The binder covers a mostly looped surface of a bacterial DUF1667 domain-containing protein, where prolines and other nonpolar side chains sit among charged and polar ones. It is a 122-residue nanobody, numbered sequentially along its chain, as is the target. All structures and outcomes here come from computation, and no affinity has been measured.

Target sequence: MKILTCIVCPVGCKIKIDEDGNIQGARCDRGVGFVKRELLSSERILTTTVKIEGGIVRVIPVKSSRPVSKNKLRDIVKRISNISVPAPINRGDVVYEDNDVKLVATRSVPEREDV

Starting nanobody: QVQLVESGGGSVQAGGSLRLSCAASGSTSSISYMGWYRQAPGKQRELVAAIFSDGSAFYADFVKGRFTISRDNAKNTVYLQMNSLKPEDTAVYYCKANVSVEGRPYYREHYWGQGTQVTVSS

Predicted complex (target, then binder):
Amino acid sequence: MKILTCIVCPVGCKIKIDEDGNIQGARCDRGVGFVKRELLSSERILTTTVKIEGGIVRVIPVKSSRPVSKNKLRDIVKRISNISVPAPINRGDVVYEDNDVKLVATRSVPEREDV
Amino acid sequence: QVQLVESGGGSVQAGGSLRLSCAASGSTSSISYMGWYRQAPGKQRELVAAIFSDGSAFYADFVKGRFTISRDNAKNTVYLQMNSLKPEDTAVYYCKANVSVEGRPYYREHYWGQGTQVTVSS
Repeated sequence: MKILTCIVCPVGCKIKIDEDGNIQGARCDRGVGFVKRELLSSERILTTTVKIEGGIVRVIPVKSSRPVSKNKLRDIVKRISNISVPAPINRGDVVYEDNDVKLVATRSVPEREDV
Repeated sequence: QVQLVESGGGSVQAGGSLRLSCAASGSTSSISYMGWYRQAPGKQRELVAAIFSDGSAFYADFVKGRFTISRDNAKNTVYLQMNSLKPEDTAVYYCKANVSVEGRPYYREHYWGQGTQVTVSS
């Protein structure tokens, strides 16, 4: 359950959002629009880098396959800061996946020479 | 399992051309990356060019537009067209393939060819 105060007009409606995304308490179309914009702004595509082993570069750019909750971004970044993936990587490869996020490579990286 | 056989090496004068071939056999549908590497005597093996599953290519800086990597999917063969050859290009050229494994998206099996000698005379 999330509660927002609408700032569109002086009334200041308390608008409730349940876990299924149902909106209650909006008194006008502008209040509904406000809540929809806040819901959209609560998630974003995560773009970052992941360490790569044995590639011609040390990091590979990645993005989340779906928008991720903004309040989870710090924890996700912390979890991936210590991982490393082996080259070569093809664009589109899943580089990391957990219950919160699936990260895919946004470019290809060739493998450096091997021993 | 994948087996790689290089061919097309030989001796050529500086400024000449050679076309290397790397024929893959076995379980080739899972190959996700192929690269050409070279090793001159007393030097470390180095990447020359690579081709990815989407057909895009990478070239080392020393190639400077002289080499072109390409793939014939029907023959499971990767080529390295080498033009404007220099004595510095003298080396054994190796083909490498990385194979994706179903159910393990972060893992690759690695296969090397036996190598083909390229010698460029002044």

Each mutant is built on, and compared with, the template: the best design so far.

Problem: Is the nanobody predicted to be a worse binder after Y33->N and K96->Y?

Solution: Yes, far worse. In the template, Y33 in CDR1 lies against target P88, P110 and E111 and hydrogen bonds to the E111 backbone, while K96 in CDR3 forms a salt bridge with E111. The mutant has no reliable pose. Losing either the ring or the positive charge could be responsible.

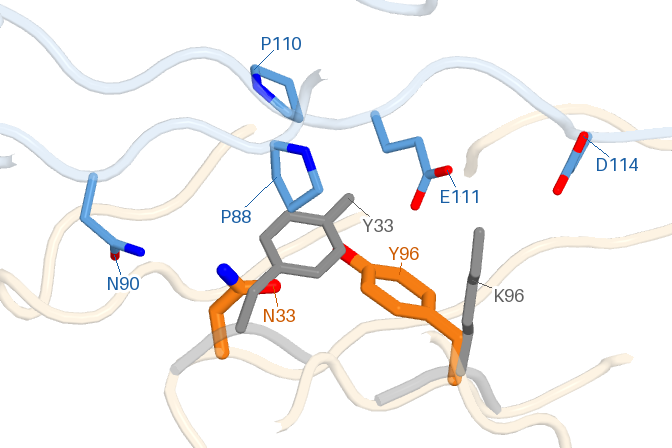
Y33->N and K96->Y laid onto the template's pose near P88, P110 and E111, with old side chains gray, new ones orange and target residues blue. These views use one predicted model apiece and draw its polar contacts as dashes; the text follows the consensus of the predictions, so the two can differ.

Problem: F58->L with Y106->V would impair predicted recognition of the target. True?

Solution: True, severely. F58 in CDR2 rests on target I56 and P110, and Y106 in CDR3 on target V95 and Y96. With both rings replaced by smaller side chains, the binder cannot be placed confidently. Lost packing is a plausible cause, at either site or both.

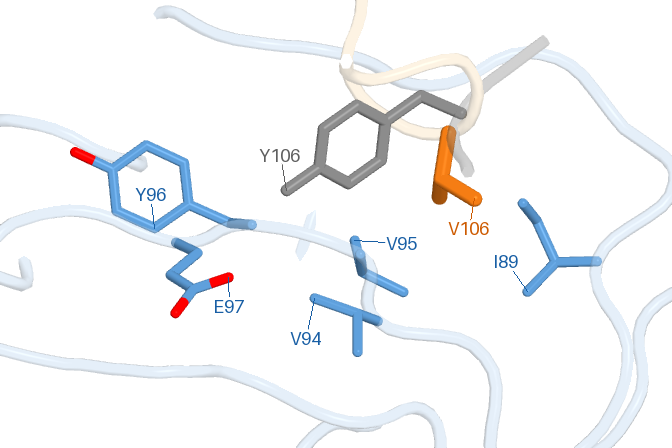
Y106->V beside target V94, V95 and Y96.

Problem: Weaker or stronger in prediction: the binder with Y33->E and S56->R?

Solution: Weaker. S56 in CDR2 only grazes target S108, whereas the other mutation trades the well-packed Y33 ring for a negative charge near target E111. Repulsion may contribute, but the mutant's pose is uncertain and neither mutation is tested alone.

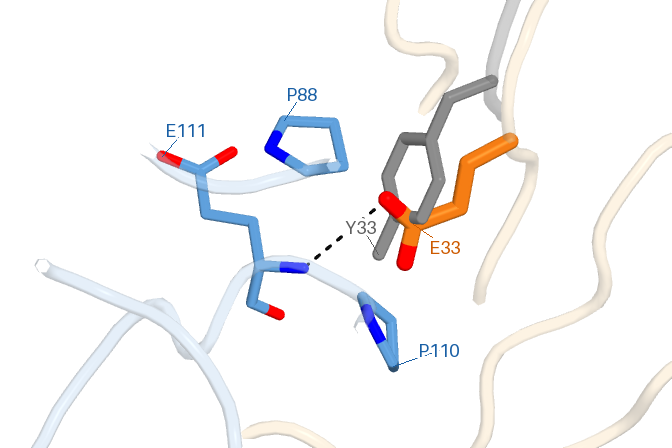
Y33->E beside target P88, P110 and E111.

Problem: Does the N98->W mutant lose predicted affinity?

Solution: Yes, a great deal. N98 in CDR3 touches target P88 and hydrogen bonds to E111. No dependable pose emerges with tryptophan, which probably cannot reproduce the small amide's bond and may also crowd the site.

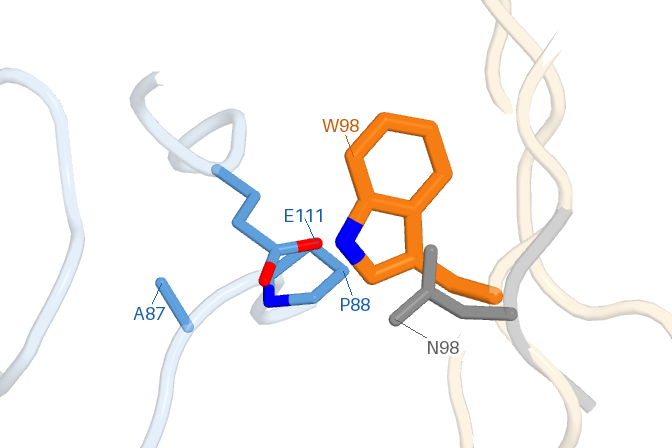
N98->W laid onto the template's pose near target P88 and E111.

Problem: Is the F52->N mutant expected to out-bind the template?

Solution: No, it falls far short. F52 in CDR2 packs against target N90, S108, V109 and P110. A small polar amide presumably cannot cover this stretch as a ring does, and the mutant finds no convincing pose.

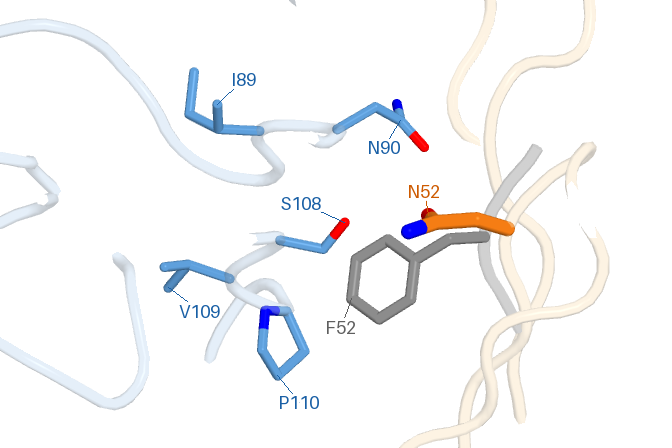
F52->N laid onto the template's pose near target N90, S108, V109 and P110.

Problem: Is the modelled binder worse after F52->L?

Solution: Yes, much worse. Leucine keeps the position hydrophobic, yet the pose is again unresolved. The contacts with target N90 and S108 through P110 seem to need the size or flat face of phenylalanine.

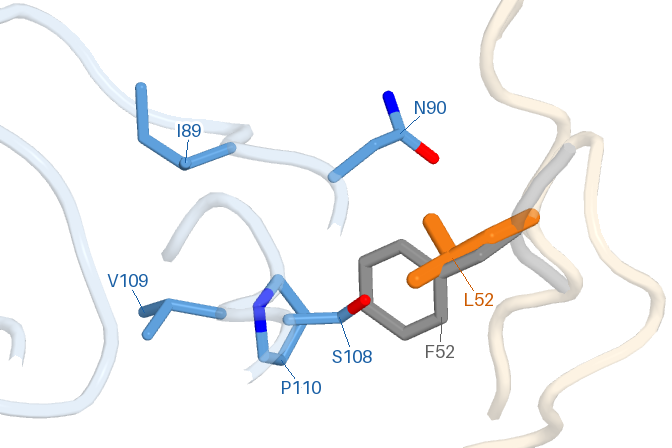
F52->L laid onto the template's pose near target N90, S108, V109 and P110.

Problem: N98->L would impair computed recognition. True?

Solution: True, greatly. Leucine is close to asparagine in size but cannot donate a hydrogen bond to target E111. The mutant has no trustworthy pose, which suggests that polarity matters here, beyond simple bulk.

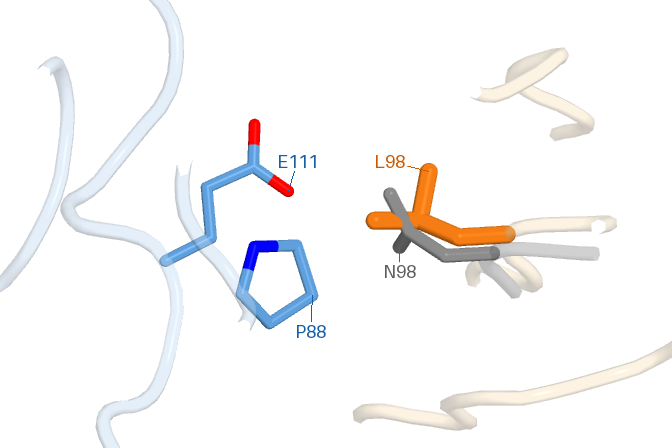
N98->L beside target P88 and E111.

Problem: Weaker or stronger, as predicted: the binder with S32->T and F58->W?

Solution: Far stronger, and both mutations enter the template. T32 in CDR1 keeps the backbone hydrogen bond that serine makes to target N90, and W58 packs on target I56 and P110 as phenylalanine does. These unchanged contacts do not explain the gain. The larger ring may cover its patch better, but neither mutation can take the credit alone.

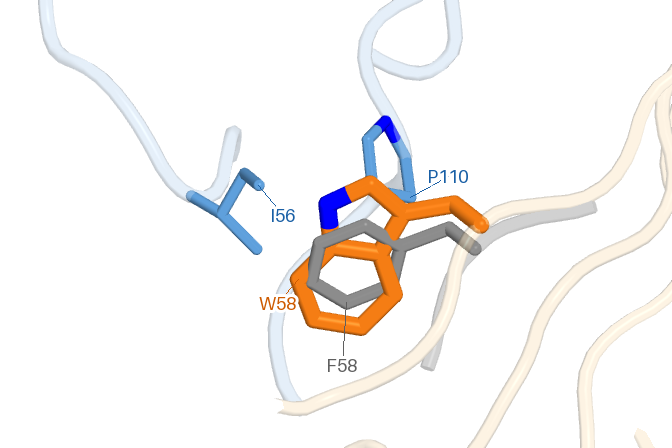
F58->W beside target I56 and P110.

Problem: Does the W58->V mutant lose computed affinity?

Solution: Yes, heavily, and its pose is no longer credible. Valine is probably too short to span target I56 and P110. This agrees with the earlier leucine double mutant and points to a need for a broad ring.

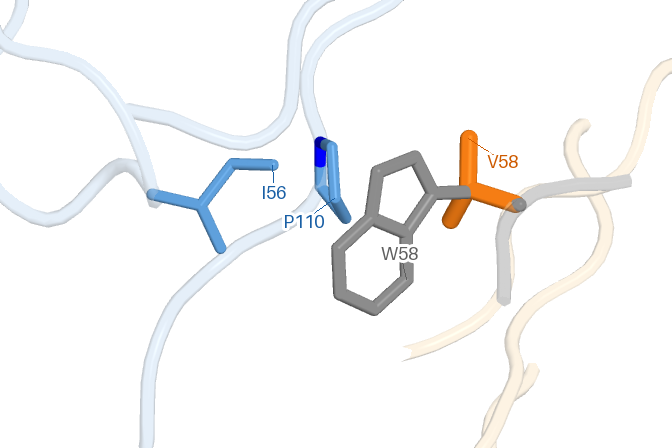
W58->V laid onto the template's pose near target I56 and P110.

Problem: Can the H110->R mutant out-bind the template in the model?

Solution: Yes, it can, and it becomes the template. H110 in CDR3 has no stable contact with the target, while arginine packs against target E111 and forms a salt bridge with it. Its greater reach and dependable positive charge likely suit this acidic loop. Binder Y106 also picks up a contact with target V85.

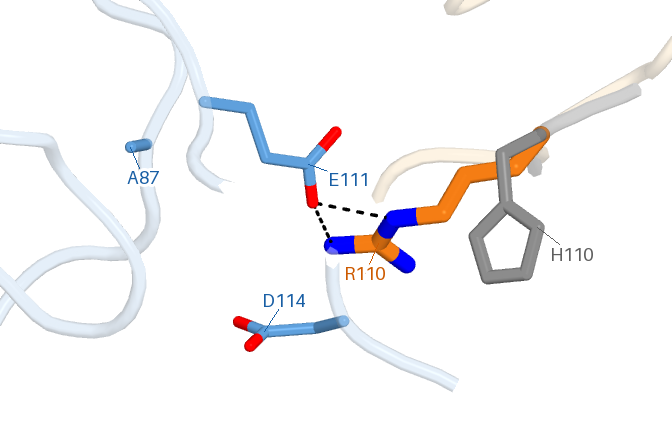
H110->R beside target A87, E111 and D114.

Problem: Is the nanobody predicted to be a worse binder after F52->I?

Solution: Yes, by a wide margin. The template's ring contacts with target N90, S108, V109 and P110 give way to an undetermined pose. Branched isoleucine, like leucine, appears to be a poor stand-in for a flat aromatic face.

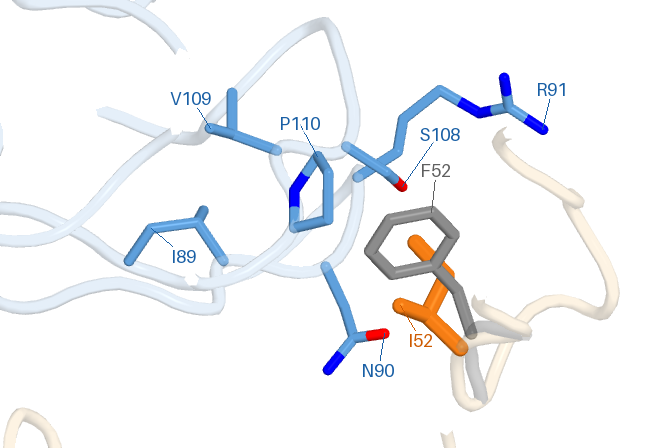
F52->I laid onto the template's pose near target N90, S108, V109 and P110.

Problem: Y33->F would impair modelled recognition. True?

Solution: True. Phenylalanine still packs on target P88 and P110, but loses both the packing on E111 and the hydrogen bond to its backbone. Only the hydroxyl is removed, so that group appears to help secure the ring to the loop.

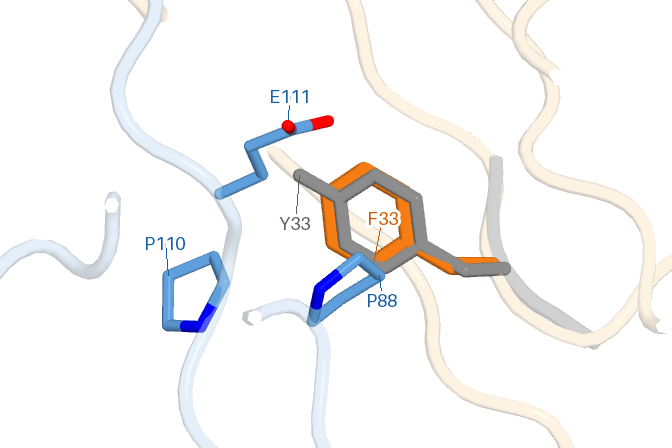
Y33->F beside target P88, P110 and E111.

Problem: Weaker or stronger in prediction: the binder with T32->Y?

Solution: Stronger, and this is the new template. Threonine offers just a backbone hydrogen bond to target N90. Tyrosine keeps it, packs on P88, I89, N90 and D93, and adds hydrogen bonds to D93 and the N90 backbone. These gains apparently outweigh losses elsewhere: binder F52 leaves target N90, and binder Y106 loses its V85 contact and a hydrogen bond to the V95 backbone.

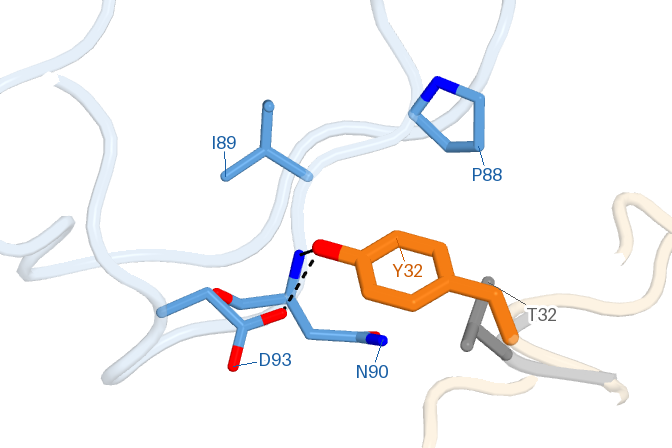
T32->Y beside target P88, I89, N90 and D93.

Problem: Does the mutant with F52->L and S53->L lose predicted affinity?

Solution: Yes, sharply, and no pose is well supported. In the template, F52 covers target S108 through P110, while S53 in CDR2 touches target N90 and hydrogen bonds to it through both backbone and side chain. Leucine lacks that hydroxyl, but F52->L is already very costly alone, so the effect of S53->L remains unknown.

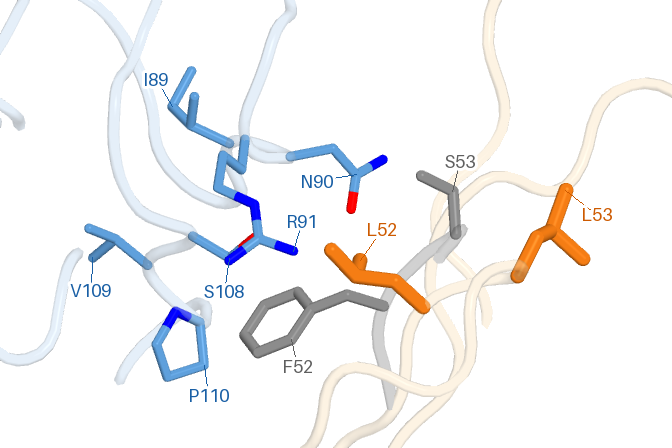
F52->L and S53->L laid onto the template's pose near target N90, S108, V109 and P110.

Problem: Is the N98->V mutant expected to out-bind the template?

Solution: No, it falls short. Valine retains the contact with target P88 but loses the hydrogen bond to E111. Binder F52 regains target N90, and binder Y106 gains P86 packing and a bond to the V95 backbone, without making up the difference. The missing bond to E111 is a likely common factor in all three replacements of N98.

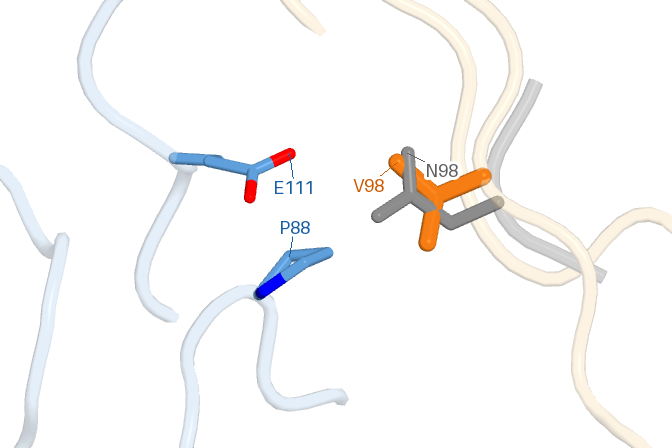
N98->V beside target P88 and E111.

Problem: Is the modelled binder worse after Y32->W?

Solution: Yes, far worse. Tryptophan keeps only the backbone hydrogen bond to target N90, giving up tyrosine's packing on P88 through N90 and D93 along with its other hydrogen bonds. Binder F52 touches N90 again, but the site seems to favor tyrosine's shape and hydroxyl over a larger ring.

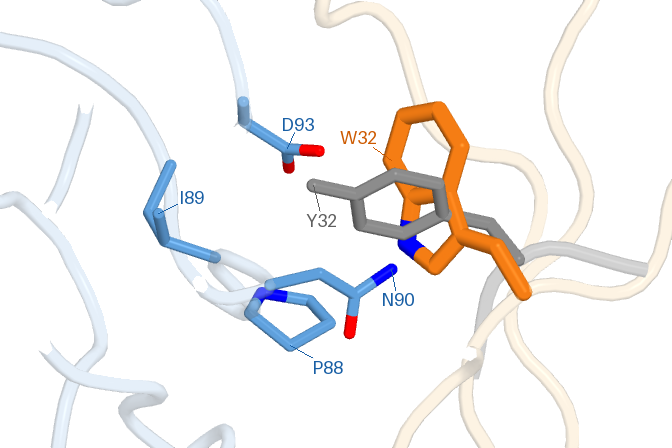
Y32->W beside target P88, I89, N90 and D93.

The best design overall carries S32->Y (by way of threonine), F58->W and H110->R. It is predicted to bind far better than the starting nanobody, with a confidently modelled interface.

Final nanobody: QVQLVESGGGSVQAGGSLRLSCAASGSTSSIYYMGWYRQAPGKQRELVAAIFSDGSAWYADFVKGRFTISRDNAKNTVYLQMNSLKPEDTAVYYCKANVSVEGRPYYRERYWGQGTQVTVSS

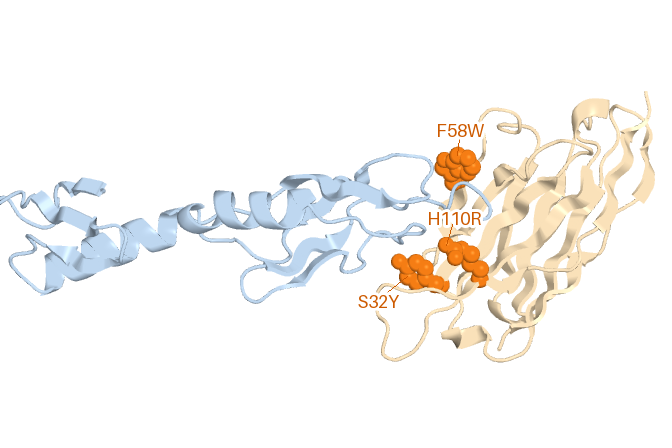
The final complex, with the target pale blue, the binder pale orange and the side chains that differ from the start as orange spheres.

Against this target, the predictions favor aromatic rings on and around the two contacted prolines. Binder F52 covers target S108 through P110, and W58 covers I56 and P110. Tyrosines at binder positions 32 and 33 combine packing on target P88 with hydrogen bonds, the first to N90 and D93 and the second to the E111 backbone.

They also favor donors and positive charge around target E111, supplied by binder N98, K96 and R110. Binder Y37 bonds to the E111 backbone, S53 to N90, and D54 pairs with R91, while Y106 rests on V95, though none of these four is tested alone. The choices to avoid, by these predictions, are smaller non-aromatic side chains at binder positions 52 and 58, hydrophobic replacements for N98, loss of the Y33 hydroxyl, and tryptophan at position 32.